Scientist: The target is an HMA domain-containing protein, with this sequence: MKQIVTLENISCQNCVKHVTNHFQTLKGVSDVQIDLDTKVATVTTDHTYSAEDYQAALAKTIYKVVNVA

The starting design is a 91-residue minibinder: SSVEAQREILNNPEMLEEMADHAIHMSDKEIKKLEEEARREGNVYVYEQARVMRIVRKRMKKKMKKMPEKKLKEEMKKEMRKVLKEMIKQQ

Predicted starting complex, target first:
Amino acid sequence: MKQIVTLENISCQNCVKHVTNHFQTLKGVSDVQIDLDTKVATVTTDHTYSAEDYQAALAKTIYKVVNVA
Amino acid sequence: SSVEAQREILNNPEMLEEMADHAIHMSDKEIKKLEEEARREGNVYVYEQARVMRIVRKRMKKKMKKMPEKKLKEEMKKEMRKVLKEMIKQQ
């Protein structure tokens, strides 16, 4: 299934790579596609994660999870 | 604490890499806003990262205008380590 994660503080293509790596540490995540212009990550996963879970994967980073849909 | 966050950042090459990317591509206004929000929320790790980015950008203002991004990134990581070491010693 896919979850739509809206983010803040993503400023460059390397940031996309960093967030992708952080989200892929979550169990069951198989793909992460991030649109830098919209700041939206499309996460393909077999487990439903909350905004708090995604934020925890970004712990200690400046990246902020705004919404999960 | 502040010192624990500063040491963790100093000893984490991945965090320094990410901080350098942010320092290059975020505006002074965005970094200041991040610092203020992190302080208000009590997010020590984000607060210290924003503070280091702000100081390094100020020190390296001329180099940021002239240096290619790859070289600038390496210079920023070096300066970030220097700033962090200074902060830790002043604690």

Where do they meet?

Colleague: The target offers helical N14, C15, H18 and H22, strand residues E8 and K64, and loop residues N9, S11, C12 and K60 through Y63. The binder faces them mainly with its second, third and fourth helices. All structures and binding effects here are computed from modelled interfaces, not measured.

Scientist: Binder E18, in helix 2, touches target H18 and hydrogen-bonds to target H22, while loop residue M26 rests on target I62. If I introduce E18Q+M26V, does binding go down?

Colleague: No, predicted binding goes up, making this the baseline. Q18 keeps those contacts and adds target Y63, while V26 only grazes target S11. Binder H22 shifts from target Y63 to N9 and S11, and binder E14 gains a hydrogen bond to target H22. Either substitution could be responsible.

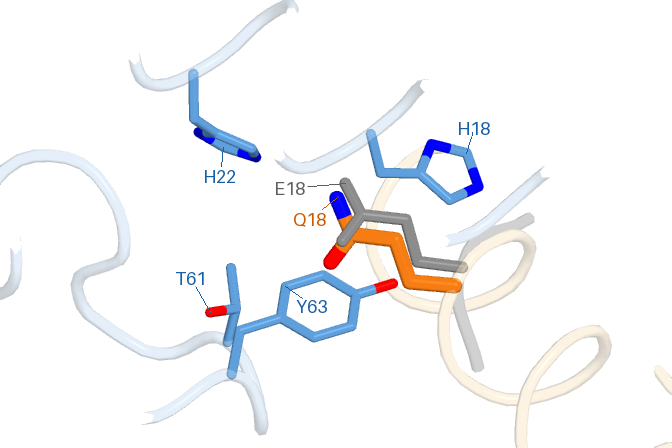
E18Q near target H18, H22 and Y63, with the old side chain gray, the new one orange and target residues blue. The close-ups each come from a single predicted structure, whose polar contacts are dashed; a bond that most other predictions lack is treated as absent in the text.

Scientist: Binder Q18 now touches target H18, H22 and Y63; loop residue N43 has no stable contact. Does Q18E+N43D cost us anything?

Colleague: No cost; predicted binding holds, and the baseline stays. E18 reaches the same partners and D43 remains uninvolved, so glutamate seems tolerable in this combination.

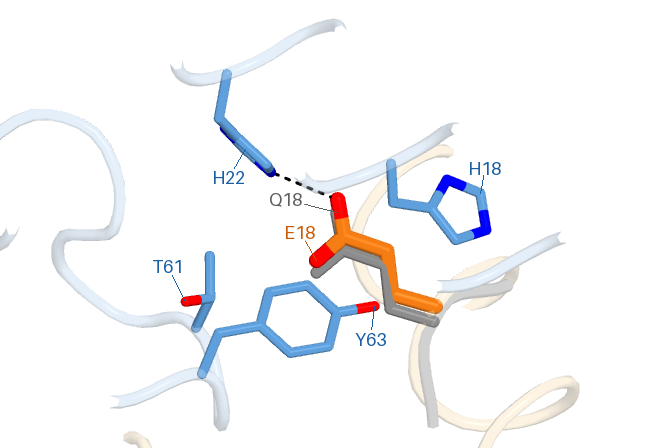
Q18E beside target H18, H22 and Y63.

Scientist: Binder Q49, in helix 4, hydrogen-bonds to the backbone of target K60 and touches I62. Binder K73, in helix 5, brushes target N14. Is binding lost with Q49H+K73E?

Colleague: Yes, predicted binding declines sharply. The complex has no reliable modelled arrangement, so the new contacts are unknown. Histidine may fail to reproduce glutamine's backbone bond, but the charge reversal could also matter.

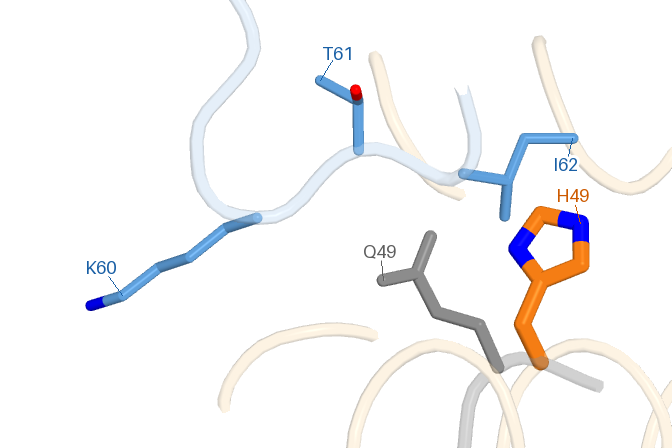
Q49H beside target K60, T61 and I62.

Scientist: Binder H22, in helix 2, bonds to target S11 and the N9 backbone and touches I62; E30, in helix 3, has no stable partner. Replacing Q18 too, does Q18E+H22Q+E30K strengthen or weaken the complex?

Colleague: It is predicted to weaken it. Q22 keeps both hydrogen bonds, and K30 forms a salt bridge with target E8. However, E18 loses target Y63 and binder E14 loses its bond, perhaps outweighing the added charge pair.

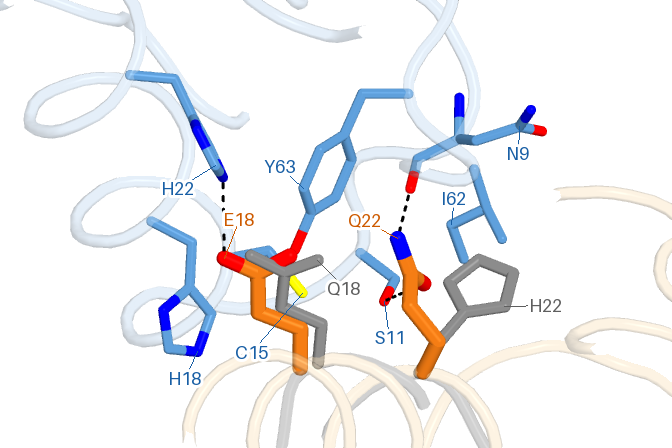
H22Q and Q18E among target N9, S11, H18, H22 and I62.

Scientist: Binder E8, in helix 1, forms a salt bridge with target K60; M53, in helix 4, skims target I62. Up, down or flat for E8Y+M53Y?

Colleague: Down, in the prediction. Y8 still touches target K60 but cannot pair with its charge, and Y53 adds little against target I62. The lost bridge may contribute, as may weakened contacts along helix 2.

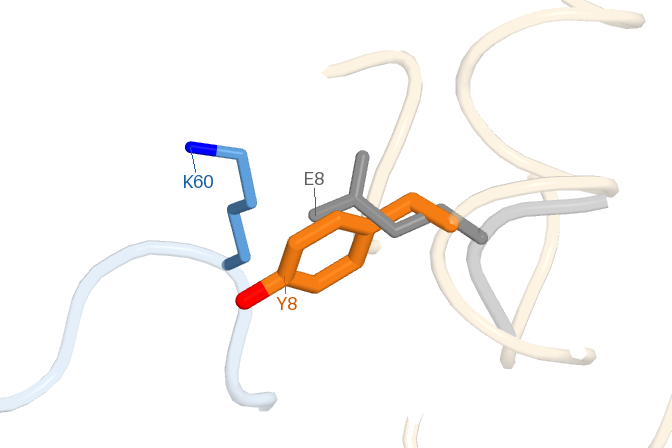
E8Y beside target K60.

Scientist: Binder M80, in helix 5, has no lasting target contact, unlike Q18 with its histidines and tyrosine. Would Q18E+M80I mature affinity?

Colleague: No, predicted affinity erodes. E18 loses target Y63, and I80 makes no contact. Since Q18E was tolerated earlier, an indirect effect of M80I is possible.

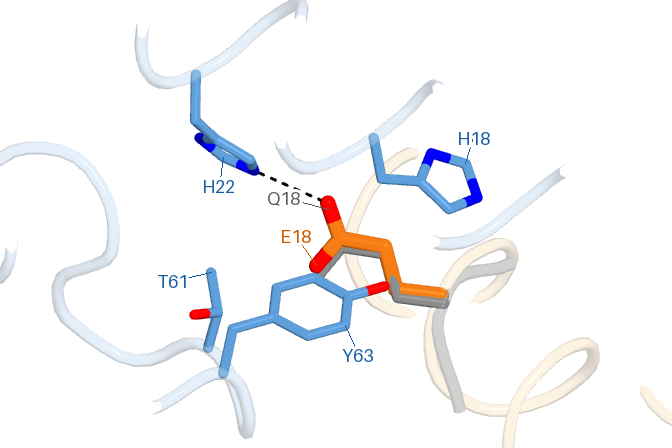
Q18E near target H18, H22 and Y63.

Scientist: Binder E14, in helix 2, bonds to target H22, and L34, in helix 3, lies against target I62. If I introduce E14M+L34A, does binding go down?

Colleague: Yes, predicted binding drops steeply. M14 loses the bond. A34 still touches target I62, but binder Q49 no longer does, and binder H22 releases target S11. Removing a polar partner while shrinking a hydrophobic one probably loosens the interface.

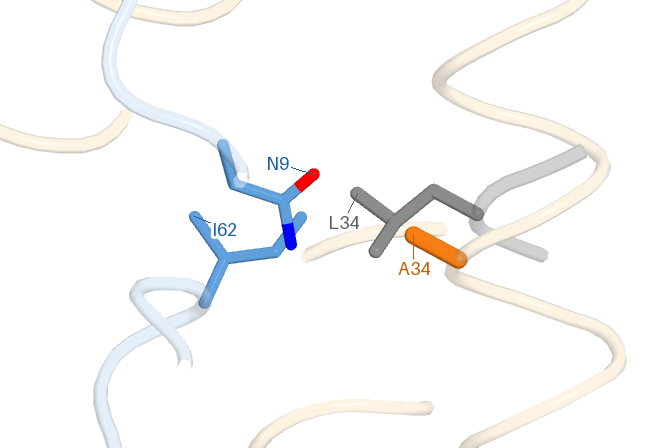
L34A beside target N9 and I62.

Scientist: Binder H25, in helix 2, covers target S11 and C12, while Q18 and Q49 hydrogen-bond to target H22 and K60 respectively. Does Q18L+H25L+Q49L cost us anything?

Colleague: Yes, the predicted loss is large. L18 shifts toward target N14 and C15, L25 retains only S11, and L49 only I62. Leucine side chains cannot hydrogen-bond, so losing Q49's backbone bond is one plausible cause among several.

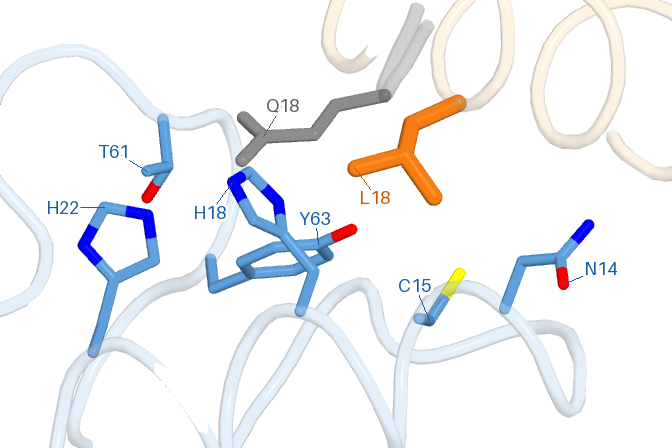
Q18L near target N14, C15, H18 and Y63.

Scientist: Binder E8 pairs with target K60, L34 touches target I62, and K73 grazes target N14. Is binding lost with E8D+L34I+K73G?

Colleague: Yes, it is expected to decline. The shorter D8 scarcely reaches target K60, I34 trades target I62 for N9, and G73 makes no contact. Reach and shape seem to matter even when charge or hydrophobicity is conserved.

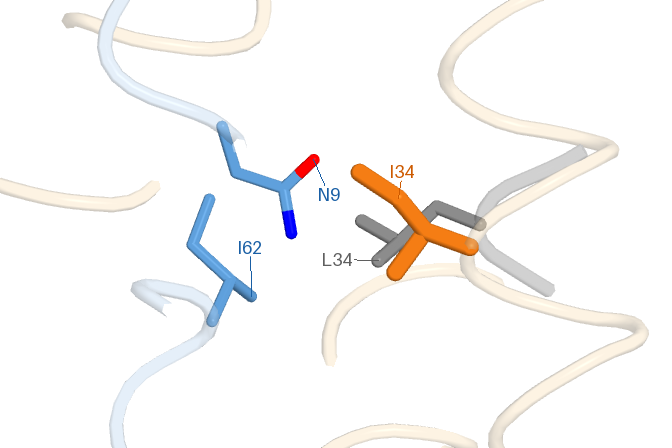
L34I beside target N9 and I62.

Scientist: In helix 2, binder E17 brushes target H18, while D21 touches target C12 and hydrogen-bonds to N14 and H18. Does E17R+D21L strengthen or weaken the complex?

Colleague: It weakens it greatly in the prediction, leaving no trustworthy placement from which to read contacts. Leucine cannot supply aspartate's hydrogen bonds, a likely problem, though arginine may contribute.

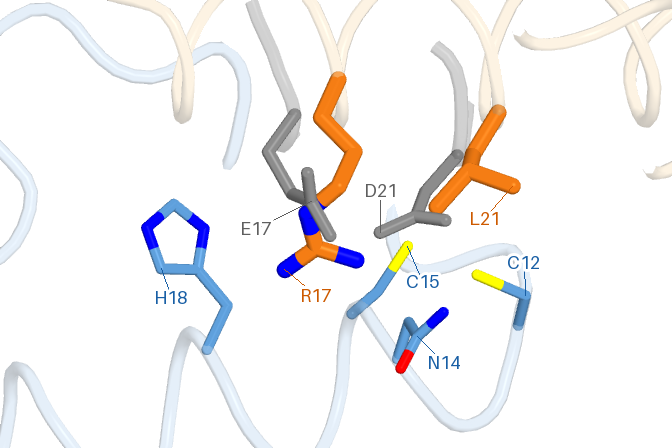
D21L and E17R near target C12, N14 and H18.

Scientist: Take that same binder D21, along with E14, which bonds to target H22. Up, down or flat for E14A+D21E?

Colleague: Far down, as modelled. A14 loses its contact; E21 keeps both hydrogen bonds but leaves target C12. The longer acid may fit poorly, or the missing E14 bond may dominate.

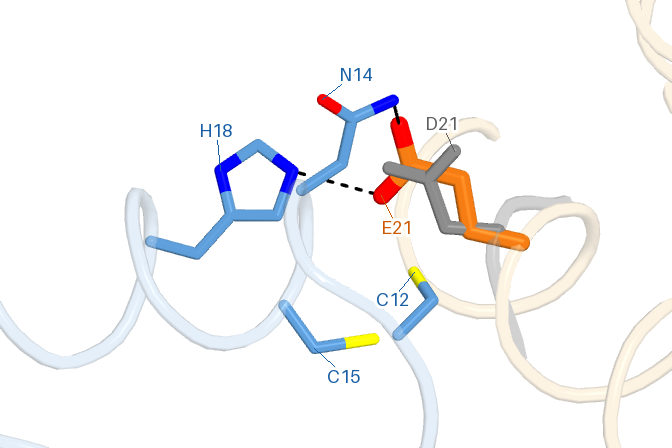
D21E near target C12, N14 and H18.

Scientist: Binder L34 and helix 4's V46 both press against target I62. Would L34Y+V46A mature affinity?

Colleague: No, predicted affinity erodes badly. Y34 reaches target N9, I62 and K64 and bonds to the I62 backbone, but A46 loses contact. The added contacts apparently cannot replace a snug aliphatic pair.

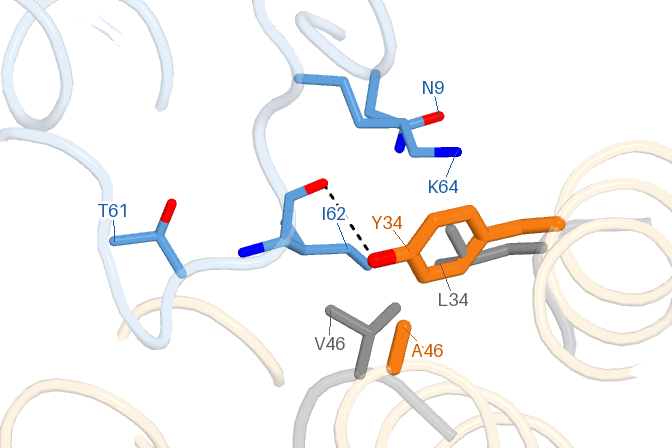
L34Y and V46A around target N9, I62 and K64.

Scientist: Binder M15, in helix 2, touches target K60. Binder E37, in helix 3, now sits near the similarly charged target E8. If I introduce M15L+E37Q, does binding go down?

Colleague: No, predicted binding goes up, and both substitutions enter the baseline. L15 touches target T61 as well as K60, while neutral Q37 only skims target E8 and K64. Better packing, relieved repulsion or both could explain it.

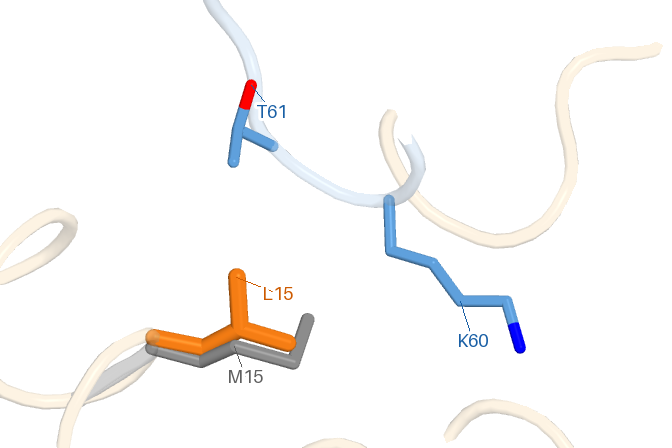
M15L beside target K60 and T61.

Scientist: Binder Q18 still contacts target H18, H22 and Y63, and V26 grazes target S11. Does restoring the originals with Q18E+V26M cost us anything?

Colleague: Yes, some predicted binding is lost. M26 regains target I62, and binder H22 bonds to target Y63 again, while E18 leaves that tyrosine. The site appears to prefer the rearranged contacts.

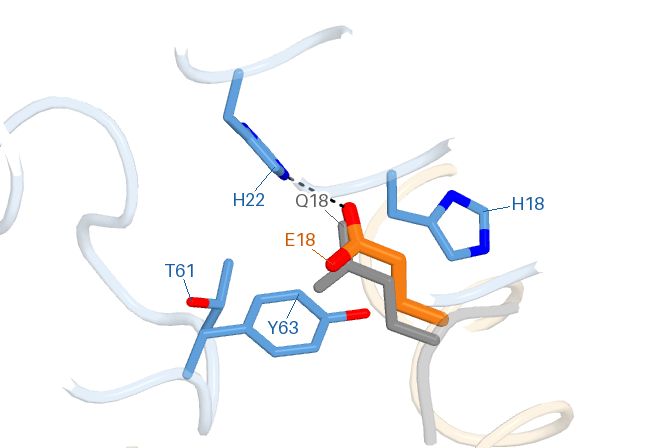
Q18E against target H18, H22 and Y63.

Scientist: Binder E14 bonds to target H22, and binder H22 bonds to target S11 while touching N9 and I62. Is binding lost with E14K+H22F?

Colleague: Yes, predicted binding falls a long way. K14 finds no stable partner, and F22 keeps target N9 and I62 but cannot bond to S11. Both lost hydrogen bonds may count.

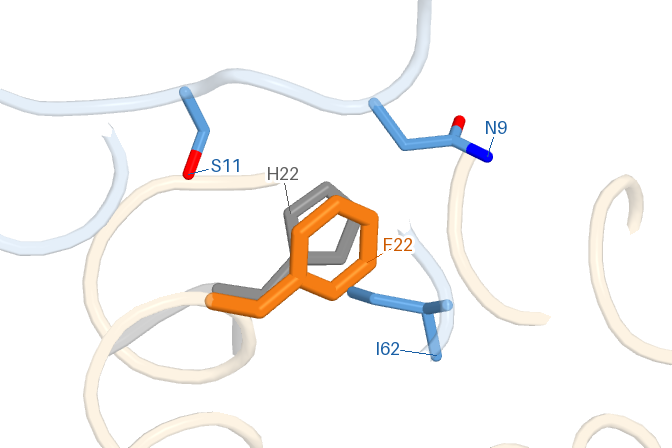
H22F near target N9, S11 and I62.

Scientist: Binder E41, in helix 3, forms a salt bridge with target K64, and Q18 bonds to target H22. Does Q18P+E41W strengthen or weaken the complex?

Colleague: The prediction is a weaker complex. P18 keeps target H18 and Y63 without that bond, and W41 touches target Q55 and K64 without a charge pair. Proline may also strain helix 2.

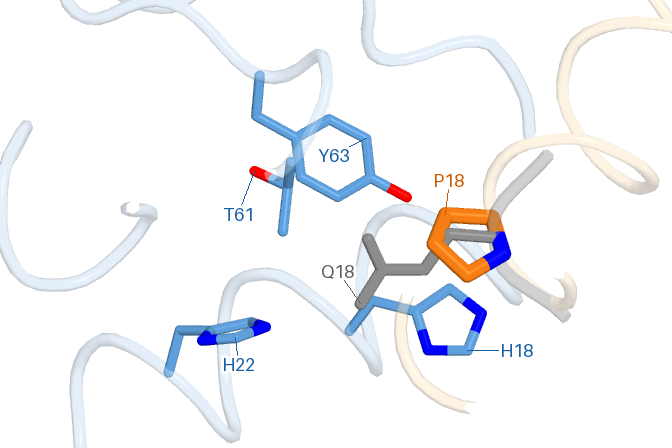
Q18P near target H18, H22 and Y63.

Scientist: Binder Y45, in helix 4, leans on target K60, H25 covers target S11 and C12, and Q18 touches target H18, H22 and Y63. Up, down or flat for Q18I+H25A+Y45D?

Colleague: Up, by prediction, so this candidate becomes the baseline. I18 gives up the hydrogen bond but nestles against target H18, T61, I62 and Y63. A25 retains target S11, and D45 adds a salt bridge to target K60. Broader packing and charge pairing are plausible reasons, though no substitution is isolated.

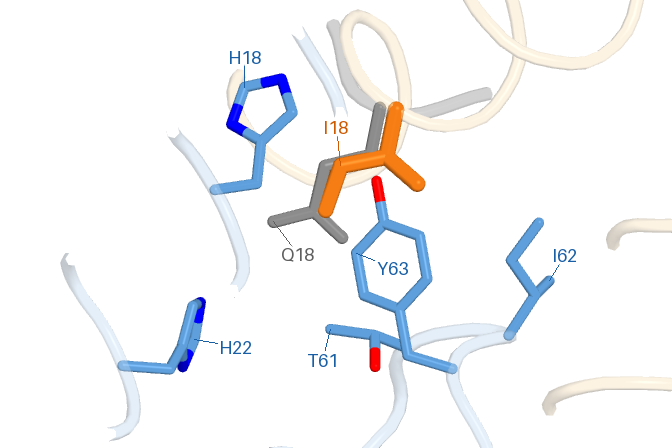
Q18I among target H18, T61, I62 and Y63.

Scientist: Which design comes out best overall?

Colleague: That one, carrying M15L+E18I+H25A+M26V+E37Q+Y45D relative to the start. Its predicted binding is far better, and its interface is modelled confidently. Its sequence is: SSVEAQREILNNPELLEIMADHAIAVSDKEIKKLEEQARREGNVDVYEQARVMRIVRKRMKKKMKKMPEKKLKEEMKKEMRKVLKEMIKQQ

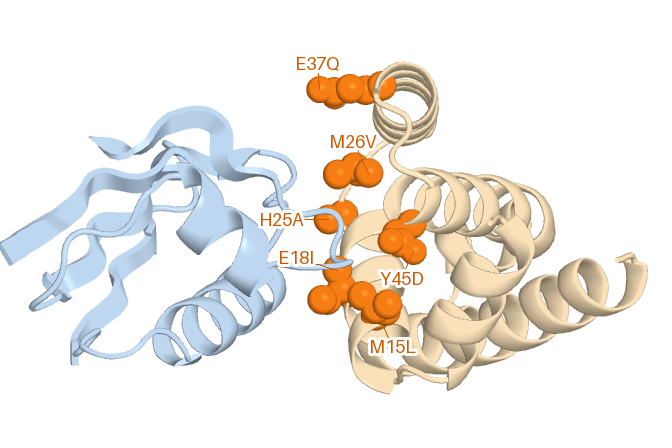
The final complex, with the target pale blue, the binder pale orange and side chains differing from the start as orange spheres.

Scientist: So what does this target want from a binder?

Colleague: The predictions favor aliphatic packing on the target's K60–Y63 loop, from binder L15, I18, L34 and V46, with Q49 bonding to its backbone. They favor polar partners alongside: binder E14 for target H22, D21 for target N14 and H18, and binder H22 for target S11. Acids at binder 45 and 41 suit target K60 and K64, neutral glutamine at 37 suits the neighborhood of target E8, and small residues suffice at 25 and 26.

Since substitutions always came together, these preferences are inferences. The predictions argue against replacing binder E14, D21, H22 or Q49, shortening E8 or removing its charge, reshaping the L34 and V46 pair, and putting proline in helix 2.